Our target is translation initiation factor 2 subunit beta, from the TACK group of archaea: MVDDYISLLERIKDNLRSEGSGRVSRLEIPSPDIVWVGNRTIIRNFRQIADVIGRDPQRMAVFMGKELATSANLDQEFRLILLGRKDRESIERVIQRYFKEYVICPVCGSPDTKLVKERKVTFLVCEACGARSPVREVK

Our starting binder is a nanobody: EVQLVESGGGLVQAGESLRLSCAASGSIENALQAGWYRQPPGKQREGVAAIHIFGIIVYAESVKGRFAISKANAKNTVYLQMNSLRPEDTAVYYCKVARGSKRYWGQGTQVTVSS

Folding the sequences together gives this model.
Amino acid sequence: MVDDYISLLERIKDNLRSEGSGRVSRLEIPSPDIVWVGNRTIIRNFRQIADVIGRDPQRMAVFMGKELATSANLDQEFRLILLGRKDRESIERVIQRYFKEYVICPVCGSPDTKLVKERKVTFLVCEACGARSPVREVK
Amino acid sequence: EVQLVESGGGLVQAGESLRLSCAASGSIENALQAGWYRQPPGKQREGVAAIHIFGIIVYAESVKGRFAISKANAKNTVYLQMNSLRPEDTAVYYCKVARGSKRYWGQGTQVTVSS
């Protein structure tokens, strides 16, 4: 059972490498590249999304799992694997909420931000306008 | 390399409308951000409206309900429809595009709203 699942993931990995890799521009953030395999949802380009916005893919994965009320794990290539068949609309809404809450400066709208933890409070620090805005913790 | 050219600025009376355009020399379809900033006389540049990746749209509180941002990916153009203009909207308006790690700014277009 587990071996069959892992074998299926390896087949999908090979297919995605041969077909999907040409869609990602080195200078652009791609849309979520979603594949459904059995009772799993896989976001193939999750690492690329996190890298372009300068965010930790593991922290984003935790947020995805919490918002979608499911298990969320990264594989060896930092693709996001969700338990259950999550539809594209739900995945896009959760990613959009992450960008709005943890990336976009609420004062000036710039995406040029970073997260800084001070004691038990995390701040969104805008490098464009200098604003420091508290953000909701993701556990 | 992306170059941005703003147009559509001018002098209008309070309550009137203007539509700003920003023509980009390259694709803006998957840009992290495409939007508008403004610099009022004697003040720091401030954000006005932006379209982010996945279609996330953000407005400054002062323009919500009055301004509408849109983009035409096929024309590589970002628009700002400015309705119910007020004298405090007077500023140089700048187009900005963020693509990957690169940030591009236009030269700006003047909008002046008289009472």
């Amino acid at each position: 059972m587990v071996d069959d699942y892992i074998s299926l993931l390896e087949r999908i990995k090979d297919n995605l490498r041969s077909e999907g890799s040409g869609r990602v521009s080195r200078l652009e953030i791609p849309s979520p590249d979603i594949v459904w395999v059995g009772n799993r949802t896989i976001i193939r380009n999750f690492r690329q999304i996190a890298d372009v916005i300068g965010r930790d893919p593991q922290r984003m994965a935790v947020f995805m799992g919490k918002e979608l009320a499911t298990s969320a794990n990264l594989d060896q290539e930092f693709r996001l694997i969700l338990l259950g068949r999550k539809d594209r609309e739900s995945i896009e809404r959760v990613i959009q909420r992450y960008f709005k809450e943890y990336v976009i400066c609420p004062v000036c709208g710039s995406p040029d931000t970073k997260l800084v933890k001070e004691r038990k409070v995390t701040f969104l620090v805008c490098e464009a306008c200098g604003a420091r805005s508290p953000v909701r913790e993701v556990k | 390399e992306v170059q941005l050219v703003e147009s559509g600025g001018g002098l209008v009376q309070a309550g009137e409308s203007l539509r700003l355009s920003c023509a980009a020399s390259g694709s803006i379809e998957n840009a992290l951000q495409a939007g508008w900033y403004r610099q009022p006389p004697g003040k720091q540049r401030e954000g006005v409206a932006a379209i982010h990746i996945f279609g996330i749209i953000v407005y400054a509180e002062s323009v919500k309900g009055r301004f509408a941002i849109s983009k035409a990916n096929a024309k590589n153009t970002v628009y700002l429809q400015m309705n119910s203009l007020r004298p405090e909207d007077t500023a140089v308006y700048y187009c900005k595009v963020a693509r990957g790690s690169k940030r591009y700014w236009g030269q700006g277009t003047q909008v002046t709203v008289s009472s």

Residues are numbered sequentially along each chain, without an antibody numbering scheme. Every structure and binding outcome here is predicted, not measured.

Let's look at the site. The binder's CDR2 rests against target I29 and a helix carrying I95, Q96 and F99. Next door, a target loop presents G109, P111 and the acidic D112, and all three CDRs reach it. We compare each mutant with the parent sequence, meaning the best design so far.

## I53L and R103V

The I53L, R103V mutant behaves as a badly compromised binder in the prediction. In the parent sequence, I53 sits against target I29 and F99, while R103 forms a salt bridge with target D112. Valine cannot make that bridge, but with two edits and no reliable pose, we can't assign the blame.

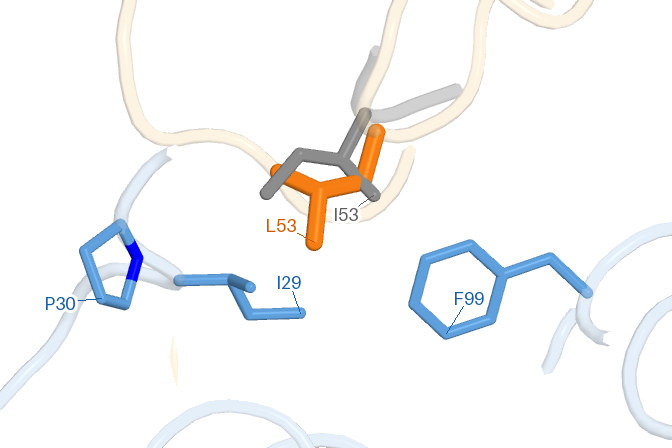
I53L is overlaid on the parent pose near target I29, P30 and F99, with the old side chain gray, the new one orange and the target blue. In every panel, a dashed line is a polar contact in that particular model; a bond that most other predictions lack is treated as absent in the text.

## Q33M and F54Y

With Q33M and F54Y, the complex is predicted to form far less readily. Binder Q33, in CDR1, hydrogen-bonds to the backbone of target G109, and binder F54 touches target I95 and Q96. Methionine would give up that bond, although the mutant's placement is too uncertain to inspect.

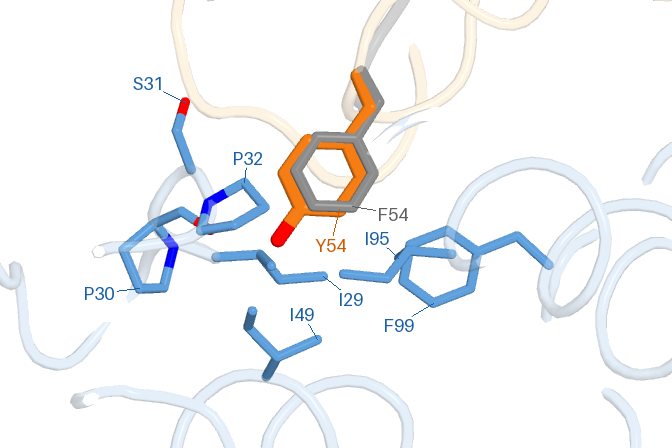
F54Y is overlaid on the parent pose near target I29, P32 and I95.

## Q33K

Predicted binding strength for Q33K is far lower than for the parent sequence. No dependable pose emerges, but this lone edit suggests that glutamine's neutral amide suits target G109 and P111 better than a longer, charged side chain.

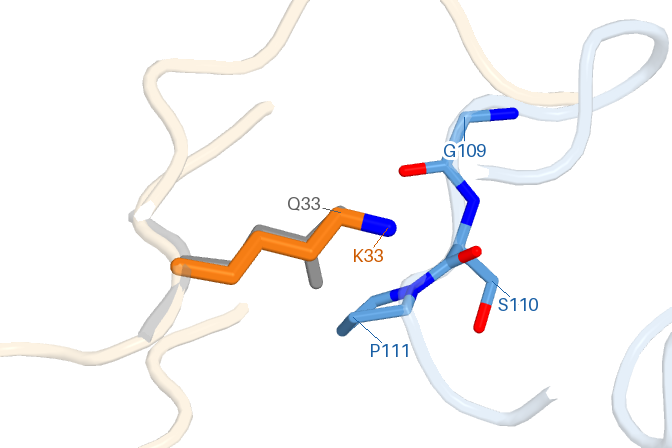
Q33K is overlaid on the parent pose beside target G109, S110 and P111.

## L32G, F54Y and I56M

Together, L32G, F54Y and I56M underperform the parent sequence in the prediction. Binder L32 normally leans on target P111, and binder I56 on target Q96 and F99. Glycine removes a nonpolar side chain and may loosen CDR1, though we have no trustworthy structure to check.

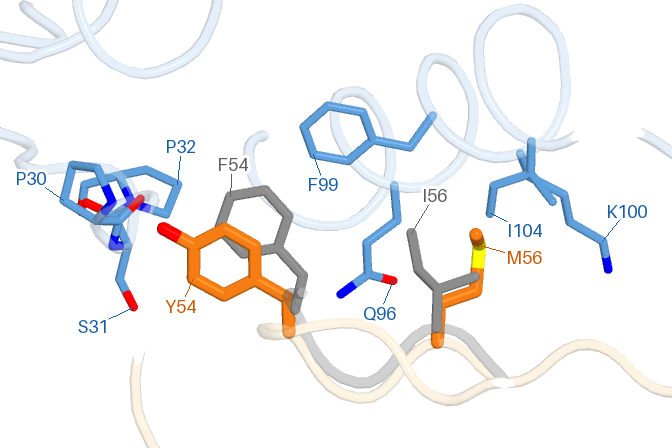
F54Y and I56M are overlaid on the parent pose near target P32, Q96 and F99.

## R103L

The R103L mutant is modelled as a much poorer binder. Its pose is unresolved, but leucine cannot replace arginine's salt bridge to target D112. We can infer that this CDR3 position prefers a polar partner for the carboxylate.

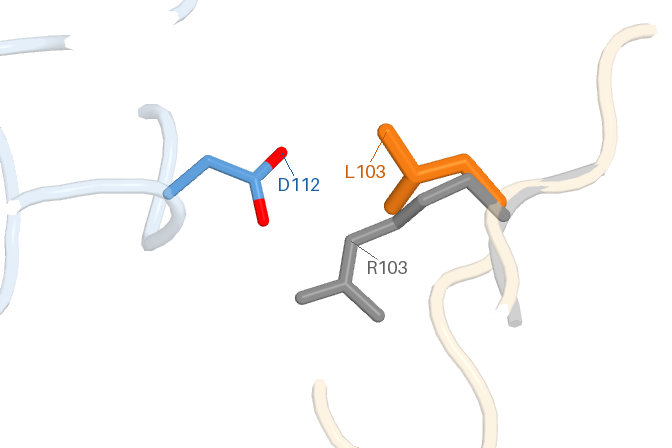
R103L is overlaid on the parent pose beside target D112.

## F54Y and R99K

After F54Y and R99K, we expect the complex to form much less readily. Binder R99 pairs with target E28, and lysine keeps the charge with less reach, while tyrosine adds a hydroxyl near the target helix. Without a credible pose, either edit could be responsible.

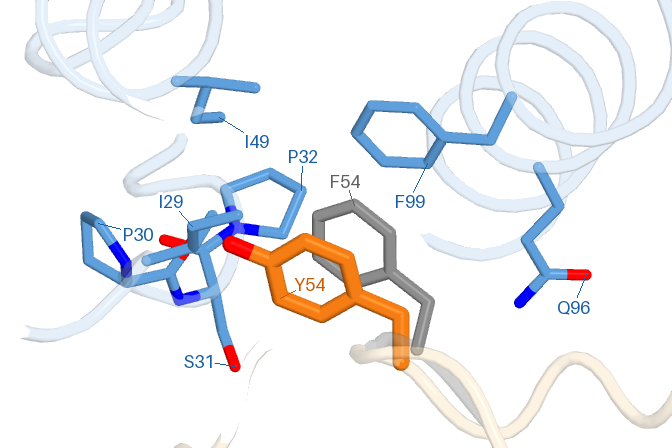
F54Y is overlaid on the parent pose near target P30, Q96 and F99.

## L32W and V58M

Computed binding for L32W with V58M is far weaker than for the parent sequence. The original side chains touch target P111 and I104, respectively. Larger replacements may crowd those spots, but the mutant cannot be placed with confidence.

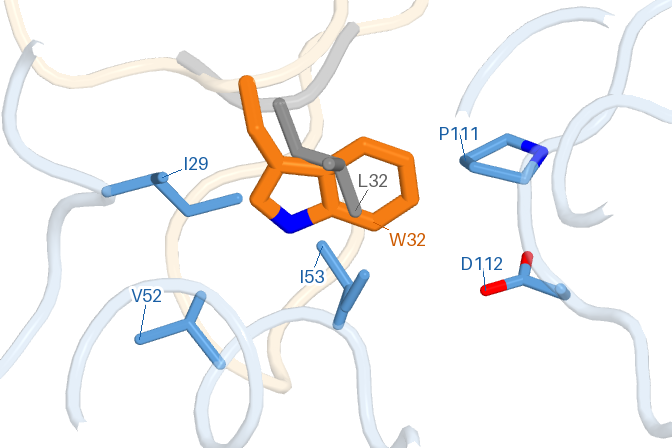
L32W is overlaid on the parent pose near target I29, V52 and P111.

## L32I and I56L

The pair L32I and I56L is predicted to outperform the parent sequence. Binder I32 still touches target P111, while binder L56 keeps target Q96 and leaves F99. The nanobody shifts, so its F54 reaches target E92 and its H52 loses a hydrogen bond to the backbone of target G109. The new seating may fit better, though we can't credit either edit alone. We carry both forward.

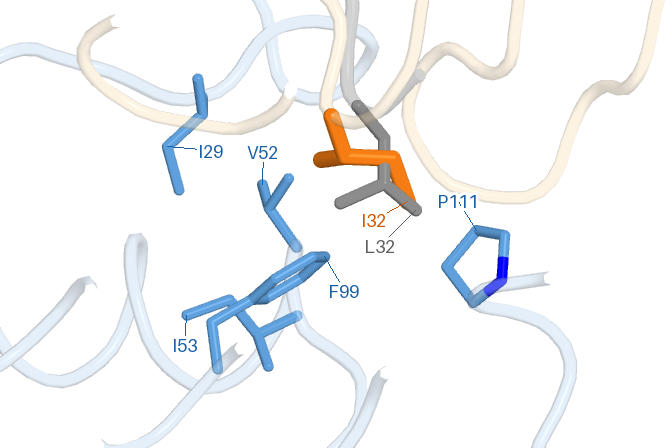
L32I is shown near target I29, F99 and P111.

## H52Y

The H52Y mutant behaves as a greatly improved binder in the prediction. Like histidine, this CDR2 tyrosine lies against target F99 and I104, but it also restores the hydrogen bond to target G109. Its greater length probably lets it do both jobs.

Elsewhere, binder framework residue Y37 gains a hydrogen bond to the backbone of target C108, while target D112 loses its salt bridge with binder K96 and its packing against binder R103. We keep H52Y.

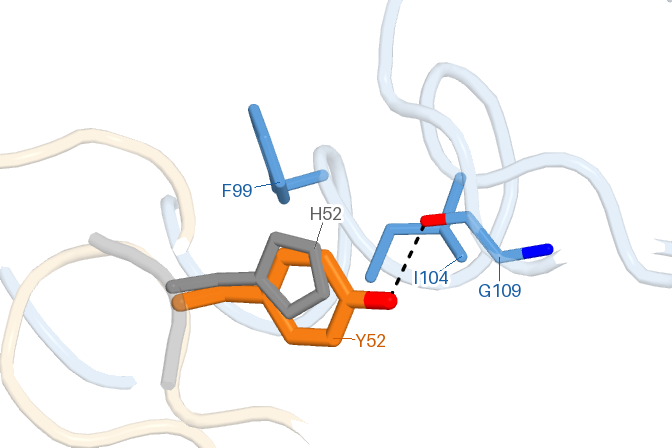
H52Y is shown with target F99, I104 and G109.

## I32L, A98F and S101R

With I32L, A98F and S101R, the complex is predicted to form more readily. Binder position 32, leucine again, moves from target I29 and P111 to V52 and F99. In CDR3, A98 only grazes target P111, whereas F98 covers both P111 and D112. Binder S101 has no lasting partner, but R101 forms a salt bridge with target D112 and a hydrogen bond to the backbone of target V52.

A more fully engaged CDR3 plausibly explains the gain, though the edits arrive together. All three join the parent sequence.

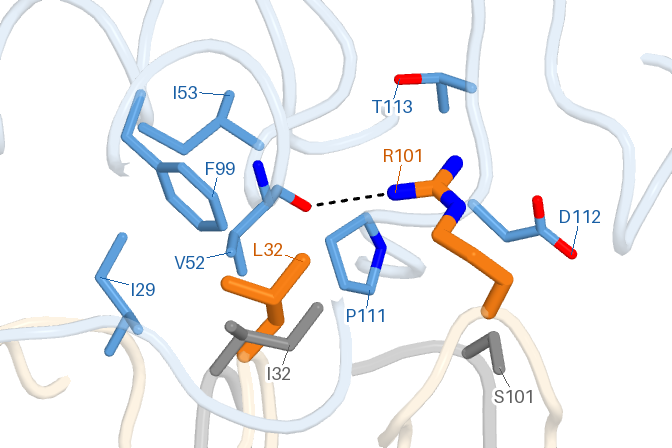
I32L and S101R are shown near target V52, F99, P111 and D112.

## G55A, L56I and R101V

Modelled binding strength for G55A, L56I and R101V falls far below that of the parent sequence. Valine cannot reproduce arginine's polar links to target V52 and D112, which may be costly. However, the other edits both lie by target Q96, and no convincing pose helps us separate them.

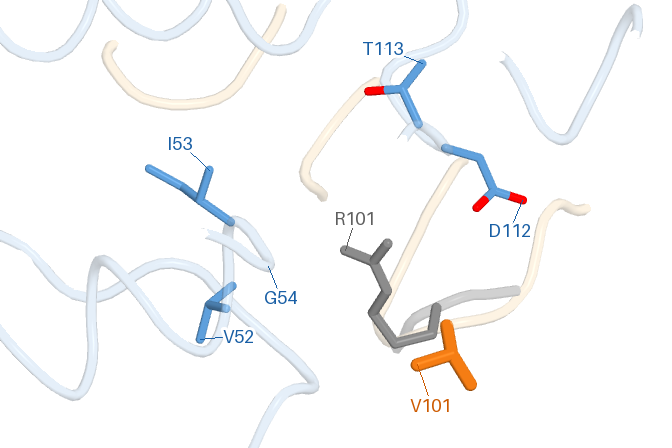
R101V is overlaid on the parent pose near target V52 and D112.

## G55R, F98L and G100P

The set G55R, F98L and G100P is predicted to trail the parent sequence by a wide margin. Binder R55 gains a salt bridge with target E92, and binder L98 still touches target P111 and D112. But the pose shifts, so binder N30 loses its packing and backbone hydrogen bond with target I29, and binder L32 leaves target F99. Replacing two flexible glycines may distort the loops, and the smaller side chain at 98 may contribute.

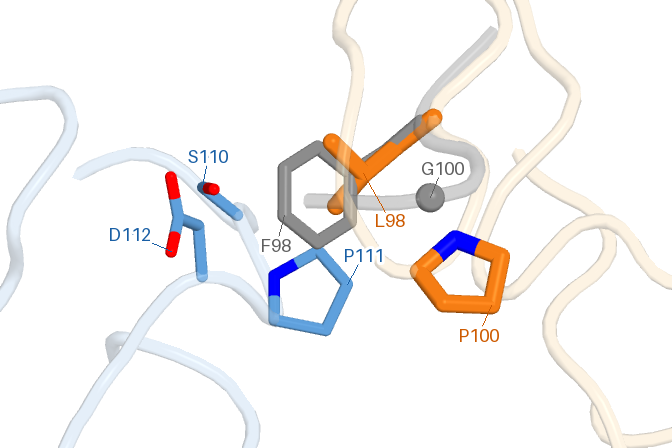
F98L and G100P are shown with target S110, P111 and D112, with the parent binder overlaid on the mutant's pose.

## F54Y and R103H

The F54Y, R103H mutant is modelled as roughly equivalent to the parent sequence. Binder Y54 keeps phenylalanine's contacts and adds a hydrogen bond to the backbone of target P30. Binder H103 holds target D112 by a hydrogen bond in place of a salt bridge, while binder K96 loses its bond to target S110. Gains and losses may cancel, and neither edit is kept.

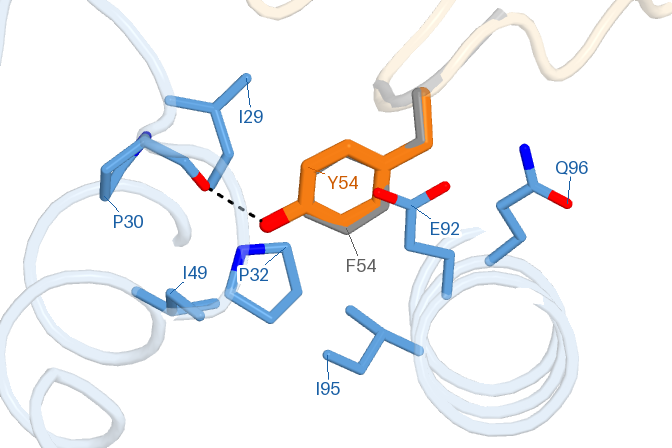
F54Y is shown among target P30, P32, E92, I95 and Q96.

## I53L

Upon I53L, the complex is expected to form less readily. Leucine retains target I29 and F99 and the backbone hydrogen bond to target Q96, but no longer nestles against I95 and Q96. Isoleucine's branching seems to match this helix better.

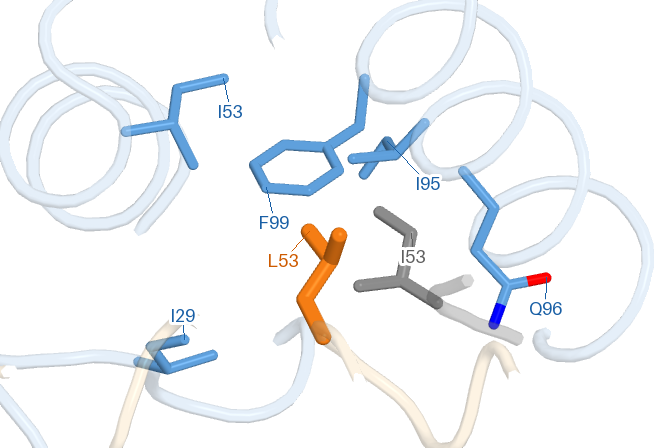
Binder I53L is shown near target I29, I95, Q96 and F99.

## I53Y and F98K

Predicted binding for I53Y with F98K is much weaker than for the parent sequence. Tyrosine may be too large for the space by target I29, I95 and F99, and lysine removes the ring covering target P111. With no settled pose, both explanations remain guesses.

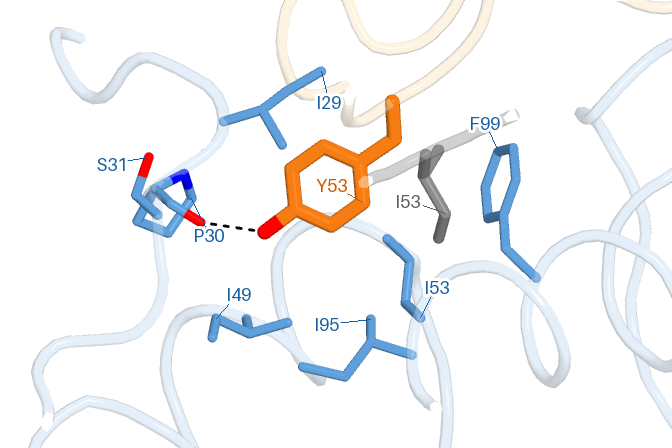
Binder I53Y is shown near target I29, I49, I95 and F99.

## Y52E

Y52E heavily underperforms the parent sequence in the prediction. Glutamate still touches target F99 and I104 but loses the bond to G109, as we might expect if the partner is a backbone carbonyl needing a donor. The nanobody also shifts, and its R101 loses the salt bridge with target D112.

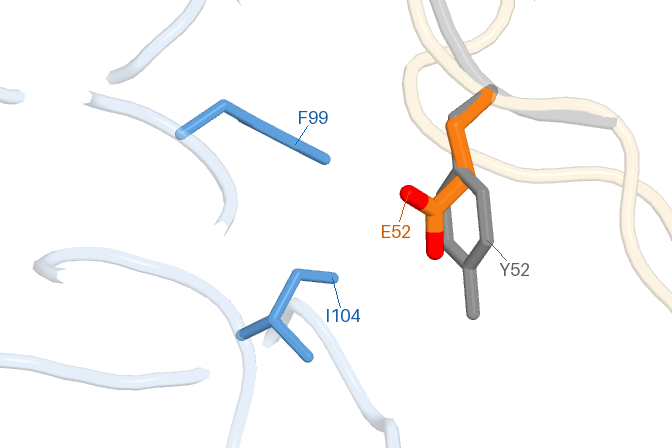
Y52E is shown beside target F99 and I104, with the parent binder overlaid on the mutant's pose.

## N30G, Y52S and F54L

The N30G, Y52S, F54L mutant is predicted to be a severely compromised binder. All three side chains shrink, probably sacrificing contact with target I29, F99, I104 and their neighbours. The pose is too uncertain to tell us which loss matters most.

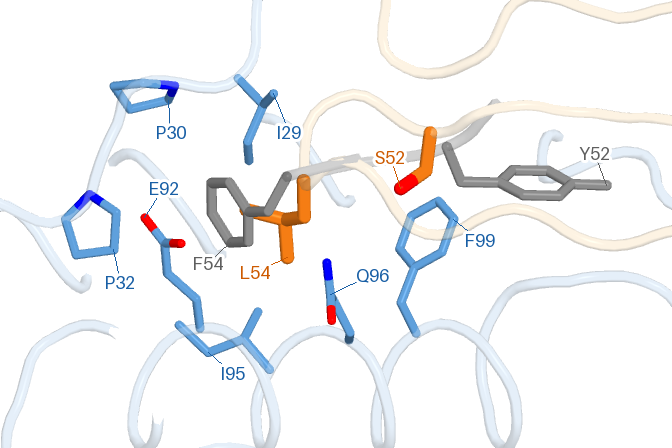
F54L and Y52S are overlaid on the parent pose near target I29, P32, I95 and F99.

## What this target wants

The best design carries H52Y, I56L, A98F and S101R. Its interface is confidently modelled, and it is predicted to bind far better than our starting nanobody.

Here is its sequence: EVQLVESGGGLVQAGESLRLSCAASGSIENALQAGWYRQPPGKQREGVAAIYIFGLIVYAESVKGRFAISKANAKNTVYLQMNSLRPEDTAVYYCKVFRGRKRYWGQGTQVTVSS

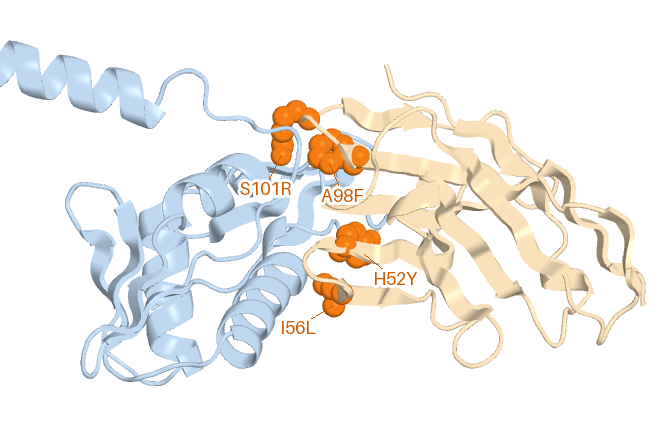
The final complex shows the target in pale blue, the binder in pale orange and the side chains that differ from the start as orange spheres.

The predictions favor a closely fitted, largely nonpolar CDR2, with isoleucine at 53 and an aromatic ring at 54 against target I29 and the helix around I95. The clearest single gain is tyrosine at binder position 52, which lies against target F99 and I104 while bonding to the G109 backbone. In CDR1, the favored design has N30 and Q33 bonding to the target backbone and a medium-sized aliphatic side chain at 32. In CDR3, it has F98 over target P111, R99 facing target E28, and hydrogen-bond donors at 101 and 103, here both arginine, around target D112.

The predictions disfavor lysine at binder position 33, glutamate at 52, and leucine at 53 or 103. Combinations that put great bulk at 32 or 53, or replace the glycines at 55 and 100, also fare poorly, although those edits are never tested alone.